The starting design is a helical minibinder of 88 residues, modelled against a DUF262 domain-containing protein from Bacillota.

Target: MSNMQLDYTDITDIFKEKLKIENIVKKISSIFLNPRYANKIDYKPYFQRNYVWDEEKATYFIESILLGTEVPPLVLFQTRDKNEVIDGRQRYETIERFLNDKLVLKEKGLHSLKLLSGKKYSQLDESTRELFEETRVRILQFNVVDEPKLDDDKEDKKRNFSEI

Starting design: SSEELLELVYSLLEEAGKEDDDVDAEEYLKAIANRFGGPKEIAAALFSLIYSRLRRRFPGMSPGEASRISSEGLYELIKRLKEEEEKQ

Backbone model:
Amino acid sequence: MSNMQLDYTDITDIFKEKLKIENIVKKISSIFLNPRYANKIDYKPYFQRNYVWDEEKATYFIESILLGTEVPPLVLFQTRDKNEVIDGRQRYETIERFLNDKLVLKEKGLHSLKLLSGKKYSQLDESTRELFEETRVRILQFNVVDEPKLDDDKEDKKRNFSEI
Amino acid sequence: SSEELLELVYSLLEEAGKEDDDVDAEEYLKAIANRFGGPKEIAAALFSLIYSRLRRRFPGMSPGEASRISSEGLYELIKRLKEEEEKQ
């Protein structure tokens, strides 16, 4: 209850202070295999602390990527010097676990690519690994731009939600 | 209507909670509120989530319309939460 201290002033302040919204497309390799970017992502669960997808659901998701299904957008919110995963934590962690050989593809989760049953990422052939790594993921990144000014000037020069 | 907009917002939060963390909308909302350290960040995070899920559900919606509906939806959500707090 004390943590839910929002009021209508907070909404007004957000719209006056330029919520910056970026629509970014990145390859899986650029997100997960580039340490400068990956190390800035905070995806740890803040209320359950656990990865909750079972192996069948995770397998189905990995298969969908290999079949060319568009990954639903990841939503990142910048706080201080980290990018918090607001939406898509399970998708993010599933990809991360697969790239680190922590997910074995299960037959029950595969609907089309049955030959991948029992394989980890490192056991895929090179062309299949490349297909996975080159898959593009949409990222919707948000941050609040802090401005110390206190007068009406903030309202006139904002392109708040129109940039998106 | 305000009731329809609030129902939409809770539906979007339910999708997010069940897809990613297998939790309902209210539990997911509380987790977001506890994660961030200030009212502006919480409101911005909630807006960002609502906006993203709204555009995903309605891909033909213009960015301007999505922003308007999301801000109005956030307004109704905060109003509902304040009303529930007053009942306690």

The binder's helix 1 ends in acidic residues that meet the target's Gly88, Gln90 and Arg91. Helix 2 lies against the target's Tyr46, Glu84 and Ile86, helix 3 covers a hydrophobic surface including Phe15, Phe77 and Phe142, and helix 4 meets the target's N-terminal stretch.

All structures and binding effects here are computed, and none is measured. Each design is compared with the baseline, the best design up to that point.

## Design 1

Q: Is the E19R variant predicted to lose or gain affinity relative to the baseline?

A: It is predicted to lose a great deal. The binder's Glu19, in helix 1, forms a salt bridge with the target's Arg91 and a backbone hydrogen bond to Trp53. Arginine probably turns that attraction into repulsion, and no reliable pose emerges.

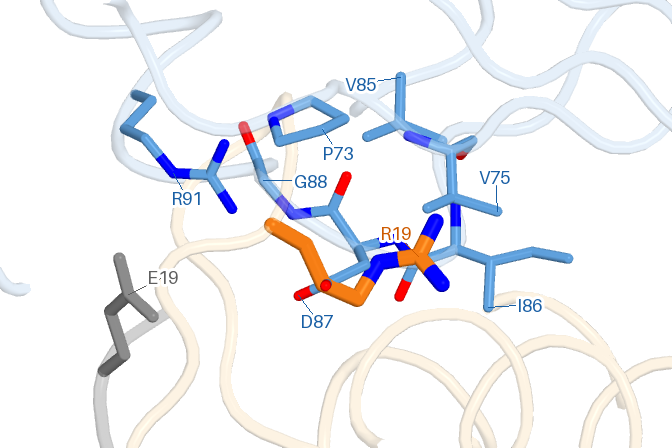
E19R overlaid on the baseline pose near the target's Asp87 and Arg91, with the old side chain gray, the new one orange and target residues blue. Dashes in these pictures mark polar contacts in a single prediction; the description keeps to bonds found in a majority of the models.

## Design 2

Q: Is the variant with D20H, L49H and Q88L a poorer binder than the baseline?

A: Yes, a far poorer one in the prediction, with no dependable placement. The binder's Asp20 hydrogen-bonds to the target's Gly88 and Gln90 and pairs with Arg91, while Leu49 rests on Ile86 and Asp87. Histidines remove both a negative charge and an aliphatic surface, and either could matter. The binder's Gln88 has no lasting contact.

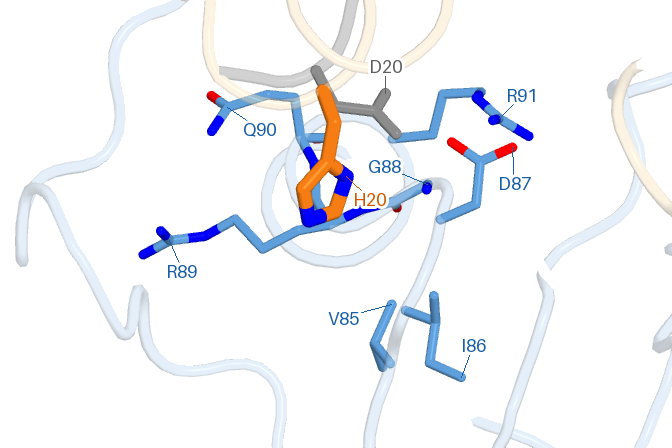
D20H overlaid on the baseline pose near the target's Gly88, Gln90 and Arg91.

## Design 3

Q: Are V23I, Y28I and L81R together bad news for binding?

A: Yes, very bad news for predicted binding, and the docking becomes uncertain. The binder's Tyr28 hydrogen-bonds to the backbone of the target's Ile86, which an isoleucine side chain cannot do. Arginine adds charge where Leu81 meets the target's Met4, and Val23 has no stable contact. Their effects cannot be separated.

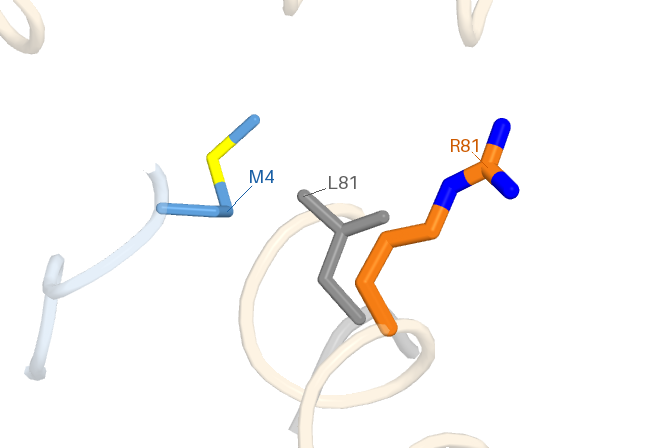
L81R overlaid on the baseline pose beside the target's Met4.

## Design 4

Q: What is the expected affinity change for S71A?

A: A large decrease, with no trustworthy pose. The binder's Ser71, in helix 4, lies against the target's Phe15. Alanine would ordinarily suit an aromatic neighbor, so this contact does not explain the result.

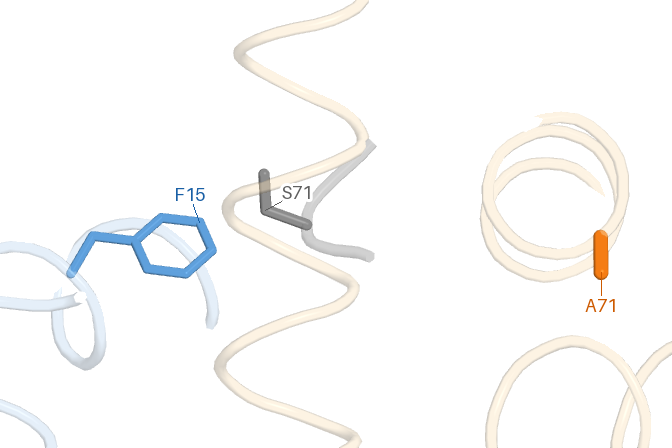
S71A overlaid on the baseline pose beside the target's Phe15.

## Design 5

Q: Do R35H, S48A and S67I together lose or gain predicted affinity?

A: They gain predicted affinity, and this design becomes the baseline. The binder's Arg35 forms salt bridges with the target's Asp42 and Glu84. His35 gives these up, but hydrogen-bonds to Glu84 and adds Pro45 to its packing against Tyr46. Ala48 keeps serine's contact with the target's Phe142 with a less polar side chain, while Ile67 stays off the interface. This comparison alone cannot assign the credit.

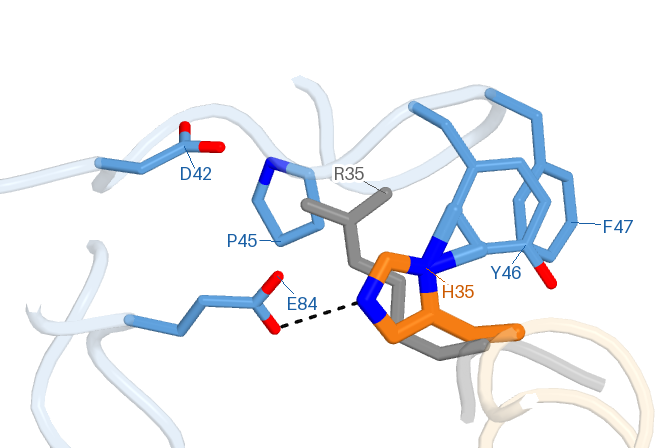
R35H among the target's Asp42, Pro45, Tyr46 and Glu84.

## Design 6

Q: Is the variant with E19R, F47S and A48P a poorer binder than the baseline?

A: Yes, it is predicted to be much poorer and finds no convincing pose. E19R repeats the charge reversal beside the target's Arg91. Serine removes the ring that the binder's Phe47 lays on the target's Phe15, Leu19 and Phe142, and proline may distort helix 3.

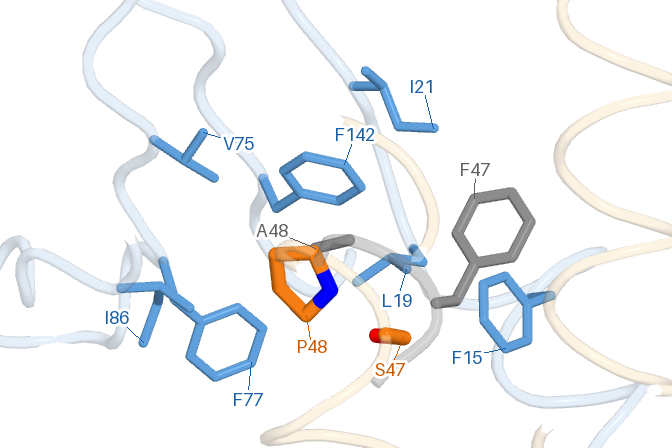
F47S and A48P near the target's Phe15, Leu19 and Phe142.

## Design 7

Q: Is combining N34W, H35W and R53H bad news for binding?

A: Yes, modelled binding falls sharply, leaving no secure placement. The binder's Asn34 and His35 hydrogen-bond to the target's Asn3 and Glu84, and two tryptophans may crowd this part of helix 2. Mostly neutral histidine is also a poor substitute for Arg53 in its salt bridge with the target's Asp87.

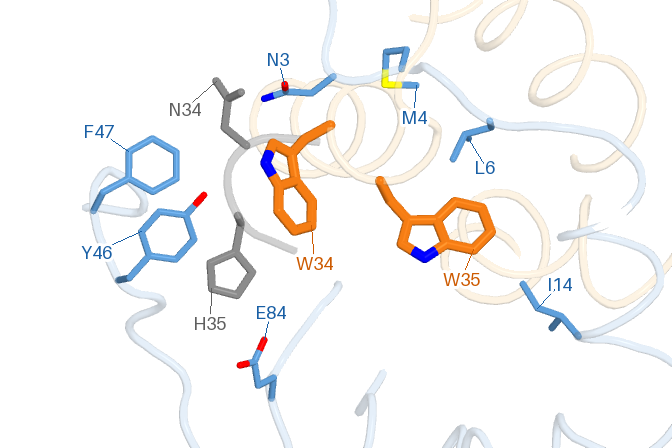
H35W and N34W overlaid on the baseline pose near the target's Asn3, Tyr46 and Glu84.

## Design 8

Q: What is the expected affinity change for A48S?

A: A large decrease, and the pose becomes unreliable. The binder's Ala48 sits against the target's Phe142, where a hydroxyl may be costly to bury. This reversal suggests that alanine contributes to the gain in design 5. The starting design docks with serine here, however, so the size of the penalty seems to depend on the other substitutions.

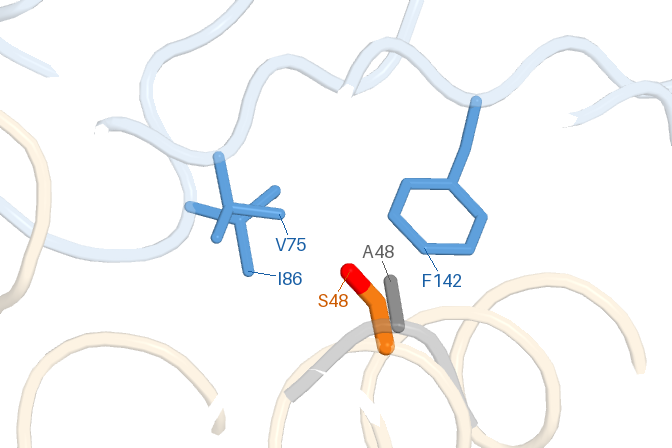
A48S overlaid on the baseline pose near the target's Val75, Ile86 and Phe142.

## Design 9

Q: Would the variant with P39D, I42A and L49E lose or gain affinity?

A: It is predicted to lose heavily, with no clear docking. In helix 3, the binder's Pro39 grazes the target's Gln5, Leu6 and Asp10, Ile42 rests on Leu6, and Leu49 on Ile86 and Asp87. The substitutions shrink a hydrophobic side chain and put acids near two target aspartates, any of which could hurt.

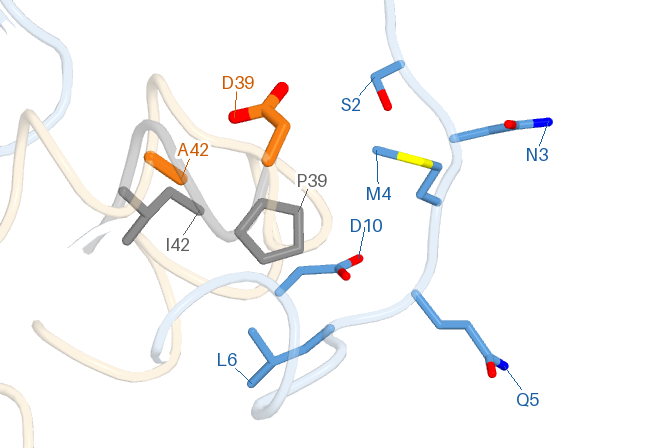
P39D and I42A near the target's Gln5, Leu6 and Asp10.

## Design 10

Q: Is the variant with A33Y, F47K and R56K a poorer binder than the baseline?

A: Yes, a poorer predicted binder. The binder's Tyr33 extends alanine's contact with the target's Met4 to Gln5 and Leu6, with a hydrogen bond to the Gln5 backbone. But Lys47 keeps only the target's Phe15 and Leu19, losing Phe142, and Lys56 loses arginine's packing on Pro72 and Pro73. These and other lost contacts appear to outweigh the additions.

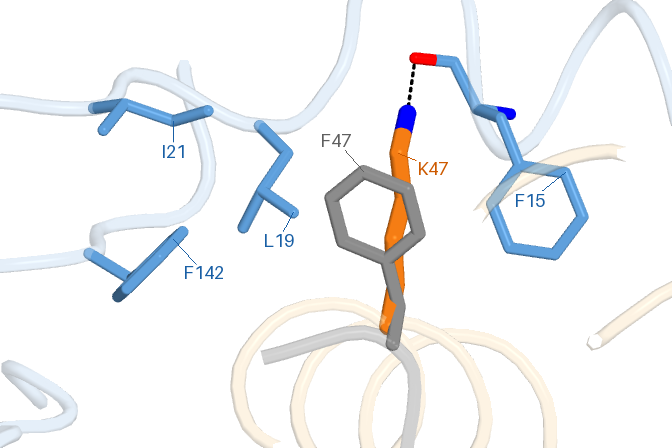
F47K among the target's Phe15, Leu19, Ile21 and Phe142.

## Design 11

Q: Is L49E alone bad news for binding?

A: Yes, it is very bad news in the model, which cannot place the binder with confidence. Glutamate replaces leucine's hydrophobic contact with the target's Ile86 and brings negative charge beside Asp87, a likely double penalty. This substitution could by itself account for design 9.

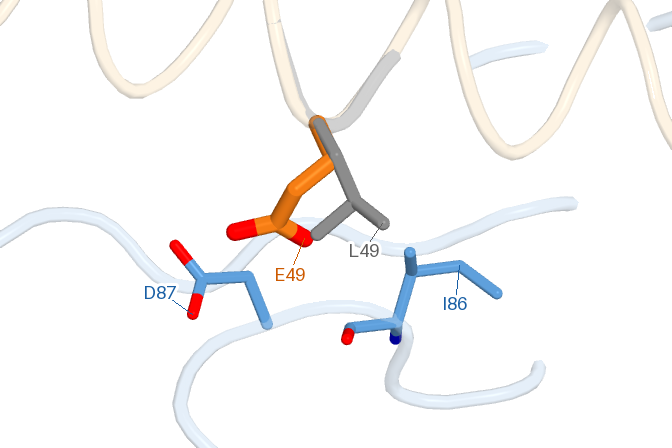
L49E overlaid on the baseline pose beside the target's Ile86 and Asp87.

## Design 12

Q: What is the expected affinity change for L74F?

A: A decrease. The binder's Leu74, in helix 4, only brushes the target's Ile11, and phenylalanine does no more. The pose shifts, and the binder loses Asn34's hydrogen bond to the target's Asn3 and Lys40's salt bridge with Asp13. The larger ring may be displacing the binder without adding useful packing.

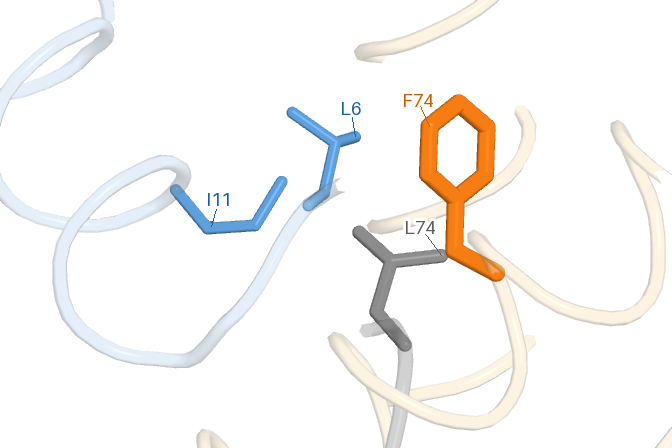
L74F near the target's Leu6 and Ile11.

## Design 13

Q: Do E19K, F47L and L74Y together lose or gain predicted affinity?

A: They lose much of it, and no credible pose is predicted. Lys19 again sets positive charge against the target's Arg91. Leu47 offers less surface to the target's Phe15, Leu19 and Phe142, and Tyr74 adds a ring where phenylalanine is already unfavorable. Each is a plausible cause.

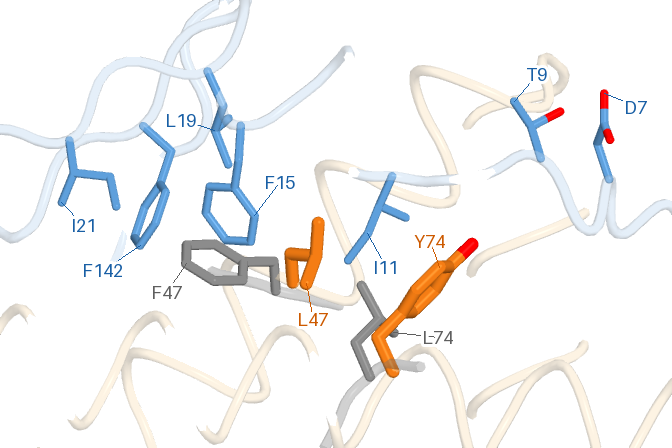
F47L and L74Y near the target's Ile11, Phe15, Leu19 and Phe142.

## Design 14

Q: Is the F36Y variant a poorer binder than the baseline?

A: No, it is predicted to be a far better binder, and it becomes the baseline. The binder's Phe36, in helix 2, rests on the target's Phe77. Tyrosine keeps that contact, reaches the target's Phe47 and hydrogen-bonds to Glu84, while the binder's Ala45 also meets Phe77. The site seems to suit a ring with a polar tip, since its aromatic residues have an acid beside them.

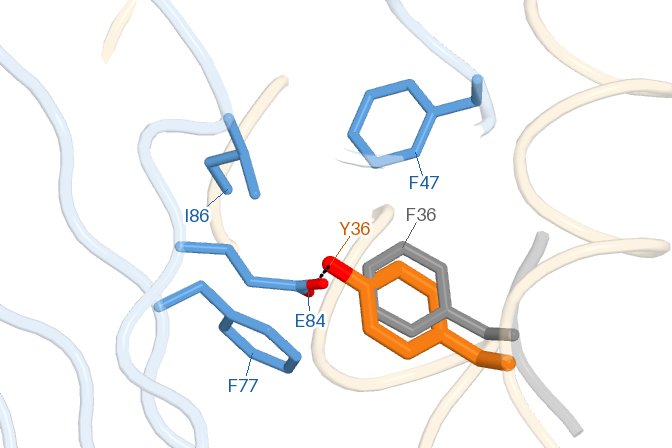
F36Y among the target's Phe47, Phe77, Glu84 and Ile86.

## Design 15

Q: Are L29F, Y36F and R56K together bad news for binding?

A: Yes, predicted binding drops steeply. The binder's Phe36 touches the target's Phe77, Thr79 and Ile86 but loses tyrosine's contacts with Glu84 and Phe47. Position 29 trades the target's Met1 for Met4, and Lys56 only grazes Pro72. Undoing F36Y probably matters, though the other substitutions may contribute.

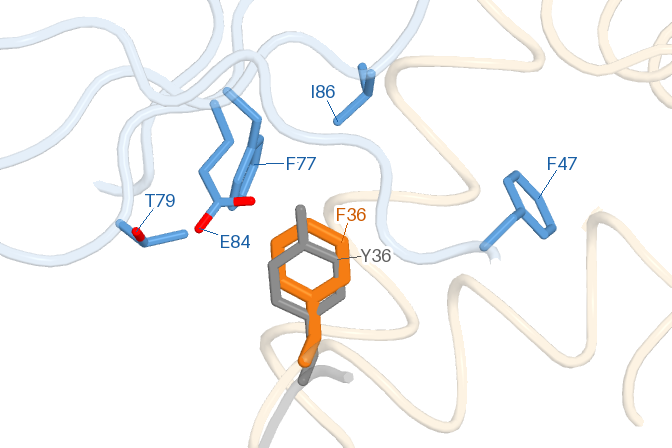
Y36F among the target's Phe47, Phe77, Thr79, Glu84 and Ile86.

## Design 16

Q: What is the expected affinity change for A44P, S52H and R53N together?

A: A large decrease, with the binder's position left uncertain. All three alter helix 3. Proline may bend it where Ala44 meets the target's Ile14, Leu19 and Phe77, histidine may crowd Ser52's place against Val75, and asparagine cannot replace Arg53's salt bridge with Asp87.

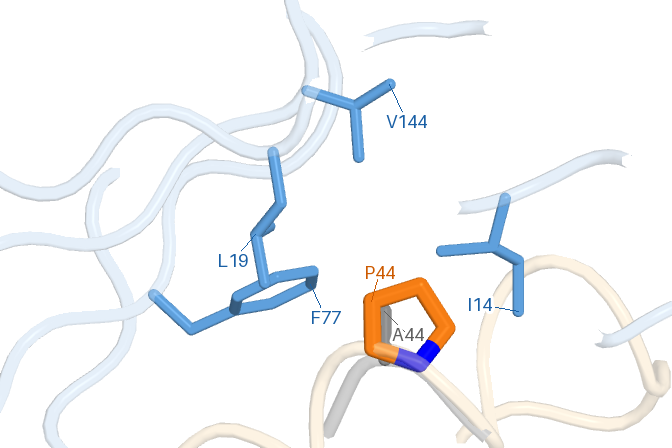
A44P near the target's Ile14, Leu19, Phe77 and Val144.

## Design 17

Q: Does R56K alone lose or gain affinity relative to the baseline?

A: It loses predicted affinity. The binder's Arg56 lies against the target's Pro72, despite the nearby positive charge of Arg91. Lysine holds no lasting contact, and the binder's Glu19 also loses its salt bridge with Arg91. Arginine's broad, flat end probably packs better against proline.

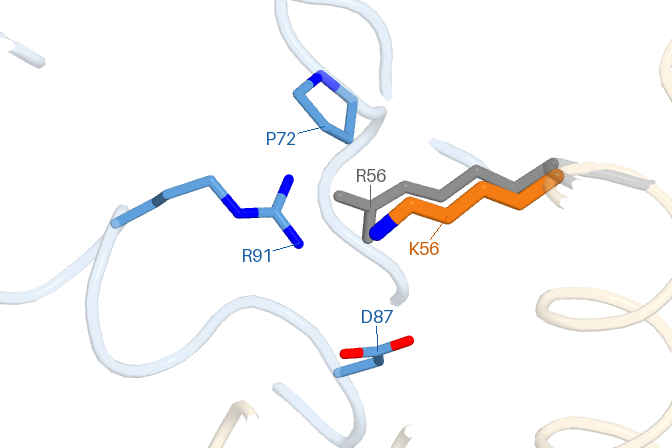
R56K near the target's Pro72, Asp87 and Arg91.

## Design 18

Q: Is the variant with D21F, E41L and I78M a poorer binder than the baseline?

A: No, it is a better predicted binder and is carried forward. The binder's Asp21 touches the target's Gln48 and pairs with Arg49, whereas Phe21 settles against Pro45, Tyr46, Phe47 and Arg89. Leu41 reaches the target's Val144, where glutamate only skims Phe77 and Thr79. Met78 gives up isoleucine's contacts with the target's Leu6 and Ile11. New hydrophobic packing may outweigh the losses, but no substitution is tested alone.

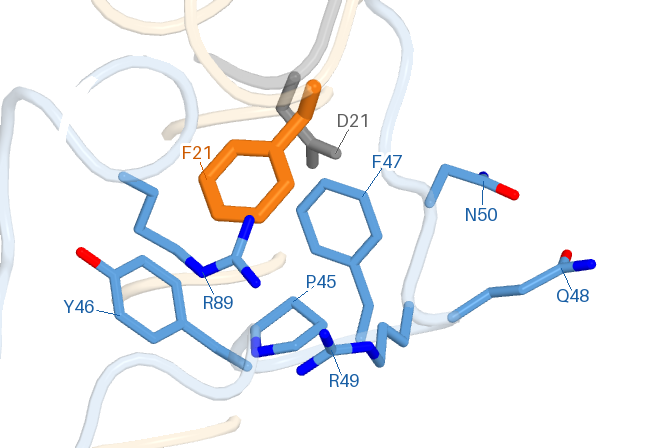
D21F near the target's Pro45, Tyr46, Phe47, Arg49 and Arg89.

## The best design

Design 18 is the best overall, carrying D21F, R35H, F36Y, E41L, S48A, S67I and I78M. Its interface is modelled with confidence, and it is predicted to bind far better than the starting design.

Final design: SSEELLELVYSLLEEAGKEDFDVDAEEYLKAIANHYGGPKLIAAALFALIYSRLRRRFPGMSPGEAIRISSEGLYELMKRLKEEEEKQ

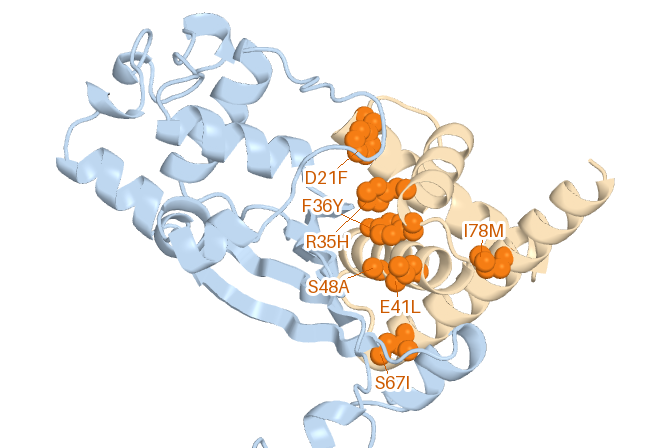
The final complex, with the target pale blue, the binder pale orange and side chains that differ from the start as orange spheres.

## What this target wants

The predictions favor a largely nonpolar helix 3 over the target's Phe15, Leu19, Phe77, Ile86 and Phe142. The binder supplies aromatic rings at positions 47 and 51, small alanines at 44 and 48, and leucine at 49. Tyr36 is the clearest single gain, combining aromatic packing with a hydrogen bond to the target's Glu84, which His35 also engages. Phe21 and Leu41 extend the hydrophobic contact, though their support comes only from a combined change.

Around the target's Asp87 to Arg91, the predictions favor keeping the binder's acidic Glu19 and Asp20, along with Tyr28 for the Ile86 backbone, Arg53 for Asp87 and Arg56 for Pro72.

Single substitutions argue against positive charge at binder position 19, serine at 48, an acid at 49, lysine at 56, phenylalanine at 74 and, for unclear reasons, alanine at 71. Prolines within helix 3 and replacements for the binder's Phe47 also look unfavorable, although they appear only alongside other substitutions.